Mutational analysis of a minibinder against a rubrerythrin domain protein

The target was a rubrerythrin diiron-binding domain-containing protein from Eubacteriales.

Target sequence: MAQTNYNDLEALKIAIRIEKRGEAFYSRATSLTSNKDTKAMLEELSVQEADHASTFQKIYNELSEKKHEFDDLYLYEPEVAAYLRAMGQAAVFPSDERLKEIMEHVVDIKEVLKIGVQAEKDSILFYTEMIINARYVEAKDAFRKLLKEEKKHLIDLQTKLNSYIYKS

Starting binder sequence: SEEEIEELWEEYQRLQNELFEAADEIEDSGSYSPEEIREFKEMFKELVRVFIQLVEAIEEFEEEDD

Structure prediction before any mutation:
């Protein structure tokens, strides 16, 4: 029996988890390179993901207090609910335990950058879907704003990855 | 199986790239037309189906050793 009671609150919870895992991912990734510029980029990405998590947390708290302005019974479409359920289980970025395993076996910064590129693509798709479906205006606006930032993250990561691929 | 997981992962990445291009075109237009939203949602439904299969395959593979 599928869980189908997803709304803006649940979407925000998953967004917060995505951003917190992104913070941890990029923070740990700094130990896999001695390149000063790459390390600085990864550190900046980690800080930005933490700021994103804080932004979503504030909106979540505000929405939780405003339940009378938004119908408690409104639910996302079944496809979106299924996606949110799956994302809650797997997440865009690896869990802490999975991340430790990956970092213990990854010997190449290129592989870490590839994981980051895929995670940012997942985030972009997630935020795009949330922009379409969100009912709380501040949540929708937050997803729009952060979507633009995640696209910048993708460009930065892809550019850095390309510099390693084509220099080899 | 590991082979099944690899095939599902490759399919997921293919769909992810197609959806990413569709999402980018929507943003570039500056608006969401009904046709563009419908096409995005149809591809998104397929991505969700593959993602759920991938998660289930990974969980089954890991549990078979226990």
């Amino acid at each position: 029996m599928a869980q189908t009671n997803y709304n803006d609150l649940e979407a925000l919870k998953i967004a917060i988890r995505i951003e917190k895992r992104g913070e941890a991912f990029y923070s740990r990734a700094t130990s896999l390179t001695s390149n000063k510029d790459t390390k600085a980029m990864l550190e900046e990405l980690s800080v930005q993901e933490a700021d994103h998590a804080s932004t979503f947390q504030k909106i979540y708290n505000e929405l939780s207090e405003k339940k009378h302005e938004f119908d408690d019974l409104y639910l996302y479409e079944p496809e979106v609910a299924a996606y949110l359920r799956a994302m809650g289980q797997a997440a865009v970025f690896p869990s802490d335990e999975r991340l430790k395993e990956i970092m213990e076996h990854v010997v190449d910064i290129k592989e870490v950058l590839k994981i980051g590129v895929q995670a940012e693509k997942d985030s972009i798709l997630f935020y795009t879907e949330m922009i379409i479906n969100a009912r709380y205006v501040e949540a929708k606006d937050a997803f729009r704003k952060l979507l633009k930032e995640e696209k910048k993250h993708l460009i930065d990561l892809q550019t850095k990855l390309n510099s390693y691929i084509y220099k080899s | 199986s590991e082979e099944e997981i690899e095939e599902l992962w490759e399919e997921y990445q293919r769909l992810q790239n197609e959806l990413f291009e569709a999402a980018d075109e929507i943003e570039d237009s500056g608006s969401y037309s009904p046709e563009e939203i419908r096409e995005f949602k149809e591809m998104f439904k397929e991505l969700v189906r593959v993602f759920i299969q991938l998660v289930e395959a990974i969980e089954e593979f890991e549990e078979e050793d226990d």

All structures were computed rather than measured, as was every judgment that a mutation strengthened, weakened or preserved binding.

In the first round, the binder mutations F40D, F51Y and E62A were computed against the incumbent, the best design so far, and were negative for binding. No reliable complex emerged. F40 had rested against target T128, E129 and I132, F51 against A86 and M87, and E62 had only grazed R98. Replacing a phenyl ring with a carboxylate beside target E129 was the likeliest problem.

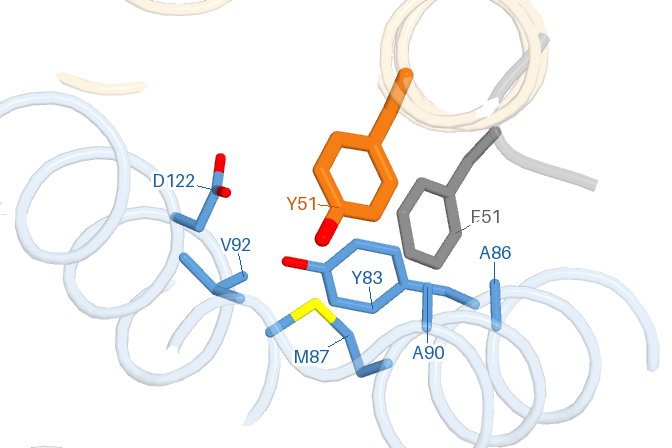
Binder mutation F51Y near target A86 and M87, with the old side chain in gray, the new in orange and target residues in blue. Here and below, any dashes link polar atoms that lie close in one sampled model; the text goes by what most predictions agree on, which may be fewer bonds.

When introduced into the starting binder, Q16L, K41R and L47Q impaired predicted binding, leaving the pose uncertain. Q16 had hydrogen-bonded to target D122, which a leucine side chain cannot do. K41 had formed salt bridges with target E77 and E129, while L47 had scarcely reached L125. The effects could not be separated.

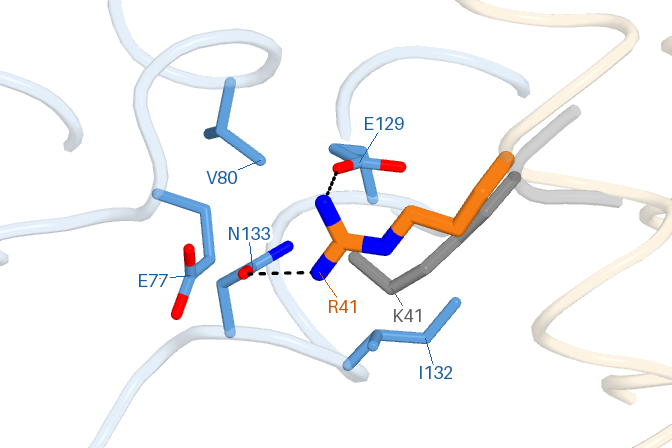
Binder mutation K41R near target E77, E129 and N133.

Y12M, L19H and K45E made predicted binding weaker, and the binder could not be placed reliably. These mutations removed the hydroxyl that bonded to target D122, set a polar ring against target L125, and reversed the charge that had paired with target E79. Any of them could have contributed.

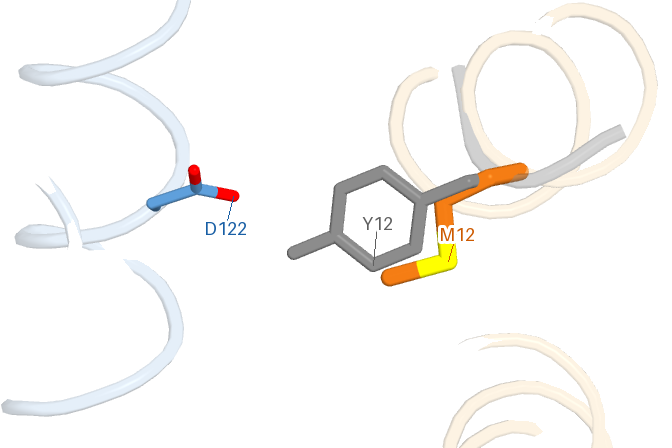
Binder mutation Y12M near target D122, with the variant superimposed on the earlier design's pose.

Our calculations indicated that Q13E, F51Y and E62G were roughly neutral toward complex formation, so they were not retained. Y51 kept target A86 and M87 and added A90, while positions 13 and 62 lost marginal contacts and K41 lost its bridge to target E77. This tolerance of tyrosine strengthened the case against F40D in the first round.

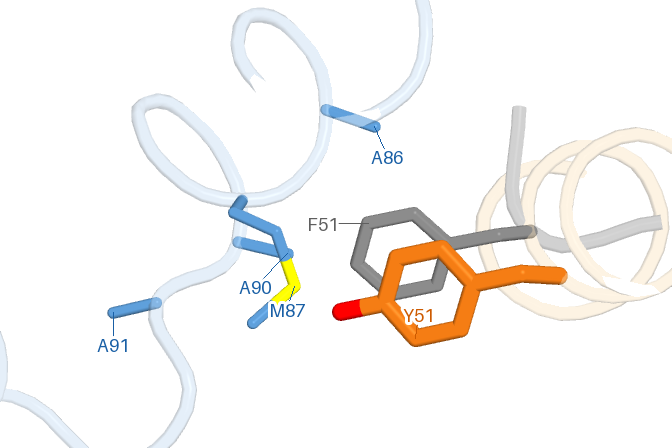
Binder mutation F51Y near target A86, M87, A90 and A91.

A23R, Y32F and F51S were next computed against the incumbent and proved negative for binding, with no dependable pose. A23 had sat against target T128, where arginine may have been too bulky. Y32F preserved the loop's aromatic ring, which had met target I131, but serine offered little to cover target A86 and M87.

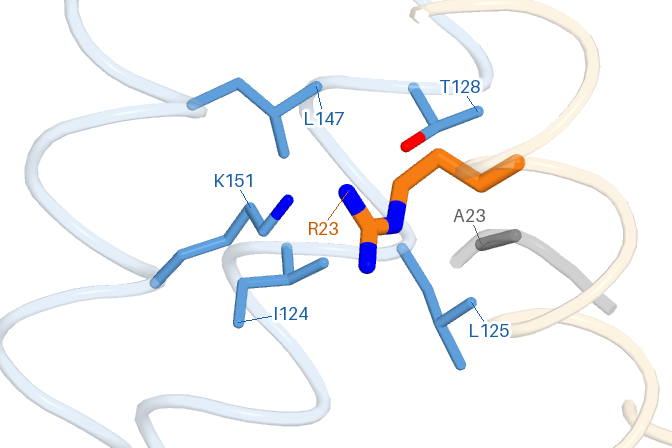
Binder mutation A23R near target L125, T128 and K151.

Introducing Q13D, I37S and Q53E impaired predicted binding and left the complex poorly defined. The contacts did not explain this, since Q13 had only brushed target Q118 and the other two residues had no consistent partner.

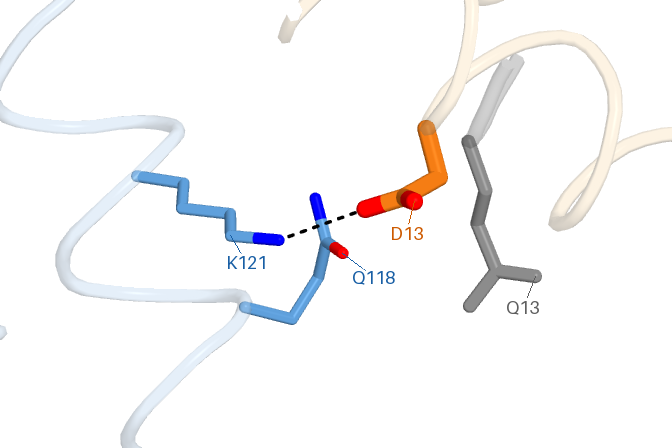
Binder mutation Q13D near target Q118 and K121.

F44Y, V48E and F51L made modelled binding weaker, again without a trustworthy pose. The original residues, along one face of the second helix, had covered target A82, Y83, A86, M87 and E129. Placing glutamate on this largely nonpolar surface, near acidic target E79, was a plausible cause, though it was not isolated.

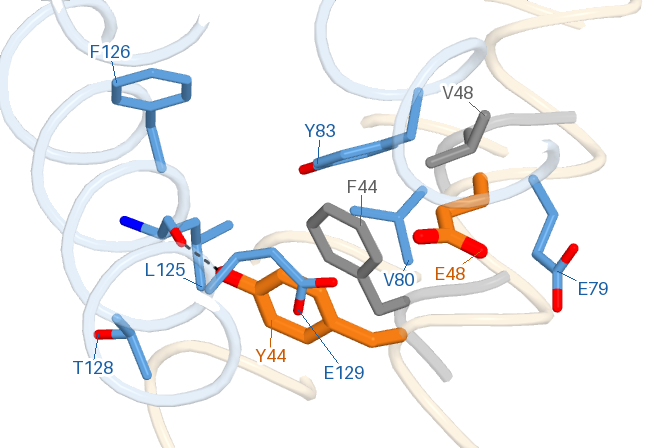
Binder mutations F44Y and V48E near target E79, Y83 and E129.

Our calculations indicated that E27H, L47Y and F51W favored complex formation, and this variant became the incumbent. In the first helix, H27 exchanged a salt bridge to target K151 for hydrogen bonds to T128 and K151, and also contacted L147. In the second, Y47 lay against target L125 and hydrogen-bonded to D122, pairing a nonpolar ring with a polar tip. W51 extended over target M87, A91 and V92. Binder F44 gained target M87, L125 and F126, although the K41 bridge to target E77 and the V48 contact with target A82 were lost.

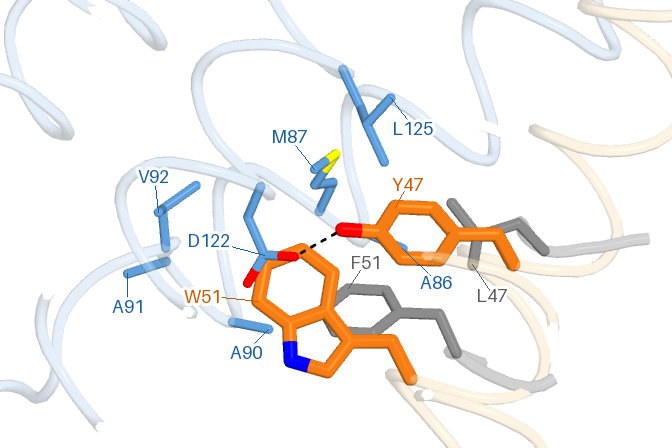
Binder mutations F51W and L47Y near target M87, A91, V92, D122 and L125.

The reversion W51F, computed against this new incumbent, was negative for binding. Phenylalanine fell back to target A86 and M87, giving up A91 and V92, and binder F44 lost its three new contacts. Tryptophan therefore contributed in its own right, probably because its larger ring filled more of this hydrophobic patch. W51 was kept.

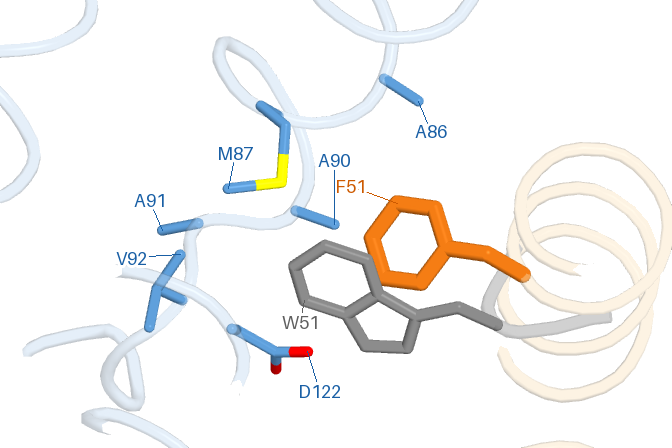
Binder mutation W51F near target A86, M87, A91 and V92.

When introduced alone, L19A greatly improved predicted binding and was carried forward. Alanine, in the first helix, still touched target L125, while binder Y32 gained contacts with target I131 and I132. The short side chain may have let the binder settle more snugly against the target helix, consistent with the earlier setback of the variant carrying a bulky histidine here.

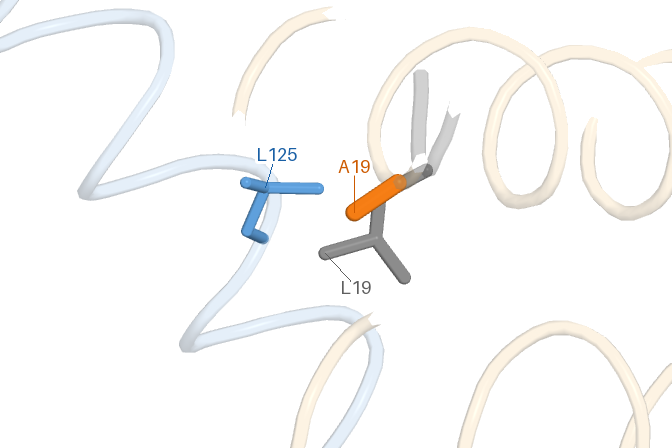
Binder mutation L19A beside target L125.

E11K, D24E and R49K made predicted binding little different and were set aside. Positions 11 and 49 had no persistent target contact before or after. The longer E24 only skimmed target K151, suggesting that the D24 salt bridge was not essential.

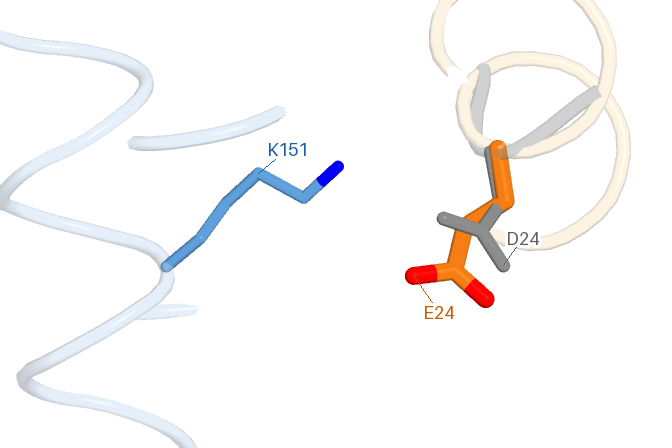
Binder mutation D24E beside target K151.

Our calculations indicated that F20L was about neutral toward complex formation, and the incumbent stood. Leucine retained target K121, I124 and L125 but not L154, and a few contacts from the second helix lapsed. A smaller hydrophobic side chain apparently covered enough of this site.

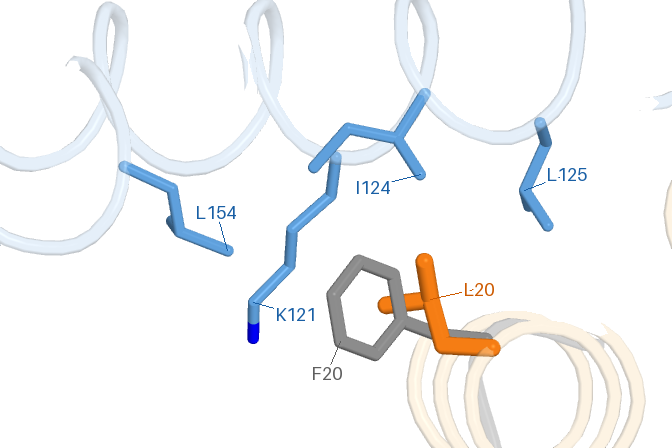
Binder mutation F20L near target K121, I124, L125 and L154.

D24Q, K41Y and I52L, computed against the incumbent, were essentially flat for binding and were not adopted. Q24 replaced the salt bridge to target K151 with a hydrogen bond. Y41 hydrogen-bonded to target E129 and N133 and leaned on I132, perhaps compensating for the lost charge. Position 52 shifted from target A86 to A82 and Y83.

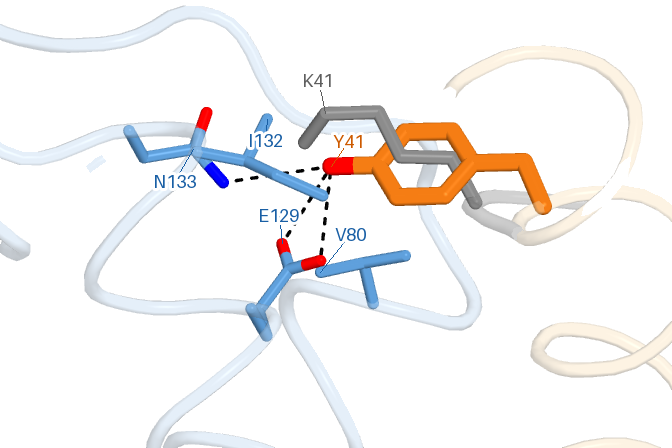
Binder mutation K41Y near target E129, I132 and N133.

Introducing Y12F, F20M and F44Y had no clear effect on predicted binding, so the incumbent remained. F12 lost the hydrogen bond to target D122, M20 lost L154, and Y44 kept Y83, L125 and E129 but not M87 or F126. The tolerance of Y44, albeit in a changed background, pointed toward V48E or F51L as the earlier liability.

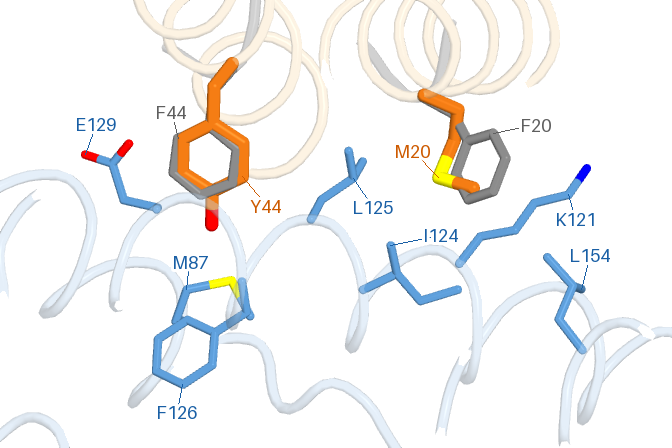
Binder mutations F44Y and F20M near target K121, I124, L125 and E129.

V48A made predicted binding no different overall and was not kept in this round. Its contact moved from target M87 to Y83. Binder Y47 gained a hydrogen bond to target Y83, but K45 lost its salt bridge to target E79, and such gains and losses may have cancelled.

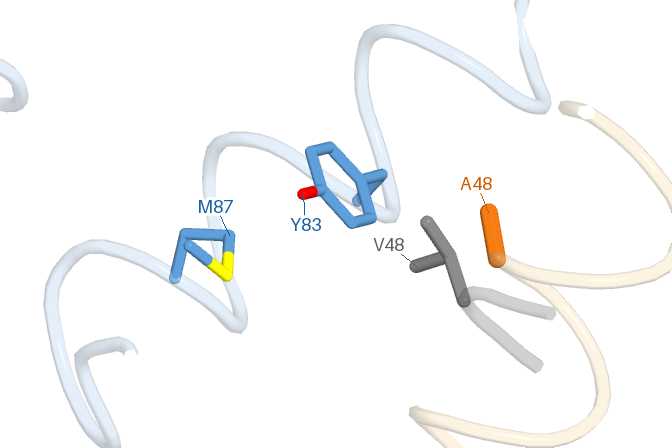
Binder mutation V48A near target Y83 and M87.

Our calculations indicated that S1G, V48A and I52V together favored complex formation, and all three entered the incumbent. A48 again met target Y83, and V52 moved from target A86 to A82 and Y83. Binder F44 reached target V80, and K45 switched its salt bridge from target E79 to E77. Since V48A alone had been neutral and position 1 made no lasting contact, shortening both 48 and 52 may have seated the second helix better, although neither I52V nor S1G was tested alone.

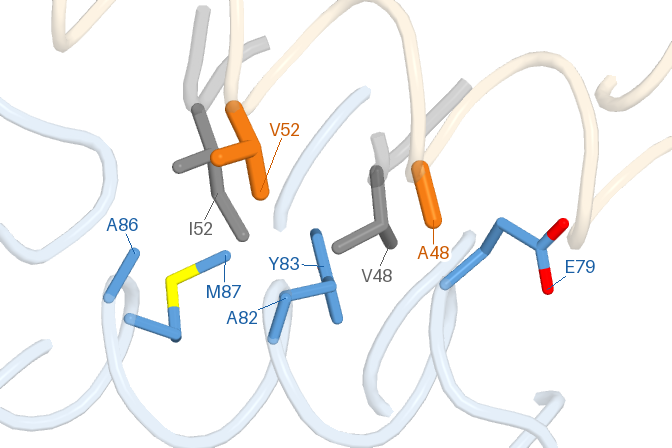
Binder mutations I52V and V48A near target A82, Y83, A86 and M87.

I37S was computed against the updated incumbent and was flat for binding, so isoleucine stayed. Both residues touched target I132, suggesting that this contact did not require a large hydrophobic group.

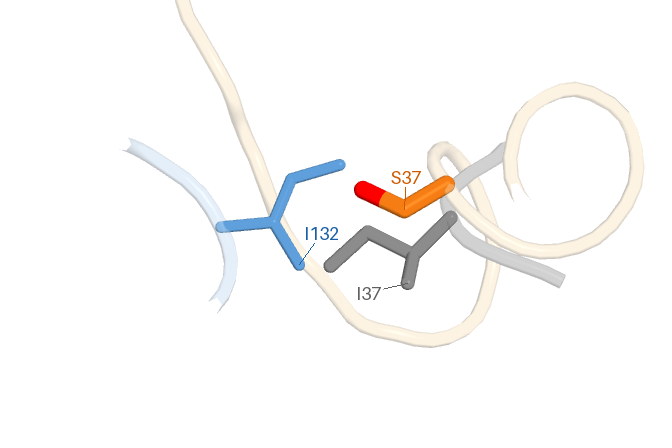
Binder mutation I37S beside target I132.

When introduced together, E10K, D24E and I37S had no appreciable effect on predicted binding and were not retained. Position 10 remained without a target partner, S37 still met target I132, and E24 lost the salt bridge to target K151, which again appeared dispensable.

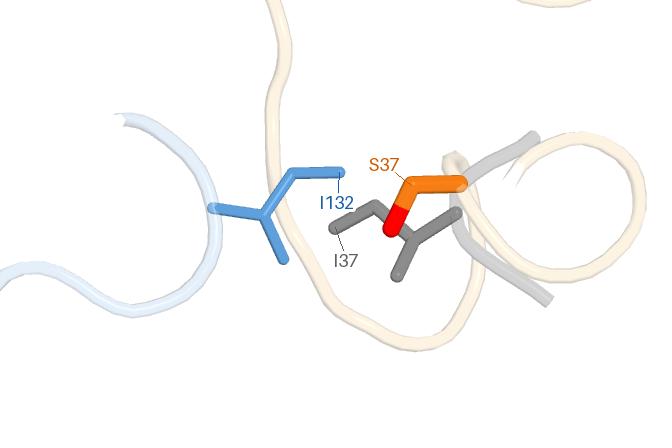
Binder mutation I37S beside target I132.

F20L, retried in this background, made predicted binding about the same and left the incumbent in place. Leucine kept target K121 and I124 and traded L154 for L125, again suggesting that an aromatic ring was unnecessary here.

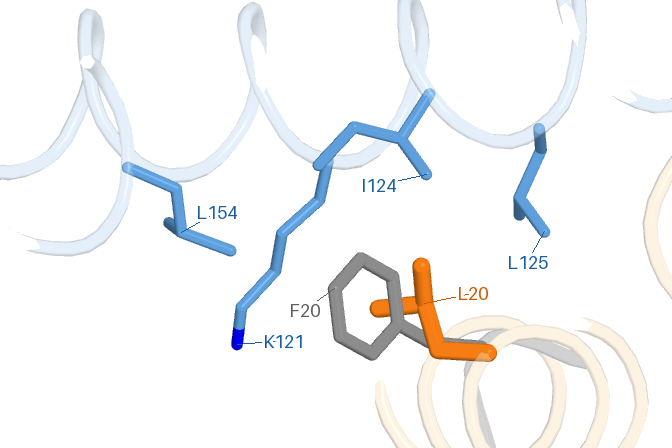
Binder mutation F20L near target K121, I124, L125 and L154.

The best design overall carried S1G, L19A, E27H, L47Y, V48A, F51W and I52V. It was predicted to bind far better than the starting binder, with a confidently modelled interface.

Final binder sequence: GEEEIEELWEEYQRLQNEAFEAADEIHDSGSYSPEEIREFKEMFKEYARVWVQLVEAIEEFEEEDD

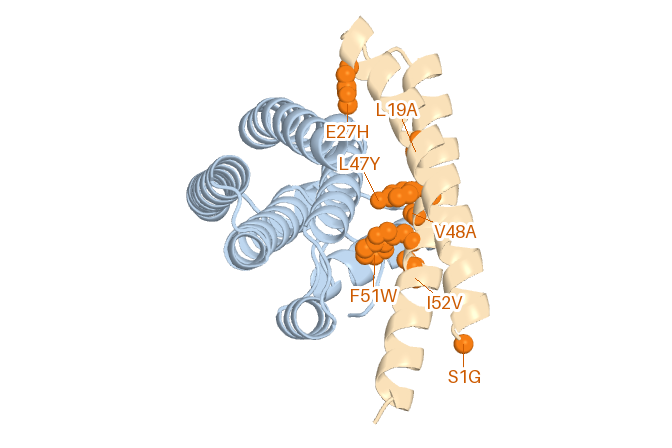
The final complex, with the target in pale blue, the binder in pale orange and side chains differing from the start as orange spheres.

The predictions favored a binder that combined large aromatic residues with small ones in tight positions. The clearest preferences were for alanine at binder position 19, facing target L125, and tryptophan at 51, which finally lay over target Y83, A86 and M87. Binder F40, F44 and Y47 covered the surface around target Y83, L125, E129 and I132. Small nonpolar residues at 48 and 52 suited target A82 and Y83, while position 20 accepted phenylalanine, leucine or methionine against target K121 and I124.

Around this core, the favored design offered hydrogen bonds from Y12, Q16 and Y47 to target D122 and from H27 to target T128 and K151, with K41 and K45 pairing with target E129 and E77. Some polar contacts, notably those of binder positions 12 and 24, could be lost at little predicted cost. The calculations argued against acidic residues at binder positions 40, 45 and 48, bulk at 19 and 23, and a small side chain at 51, although most of these cautions were inferred from variants carrying several mutations.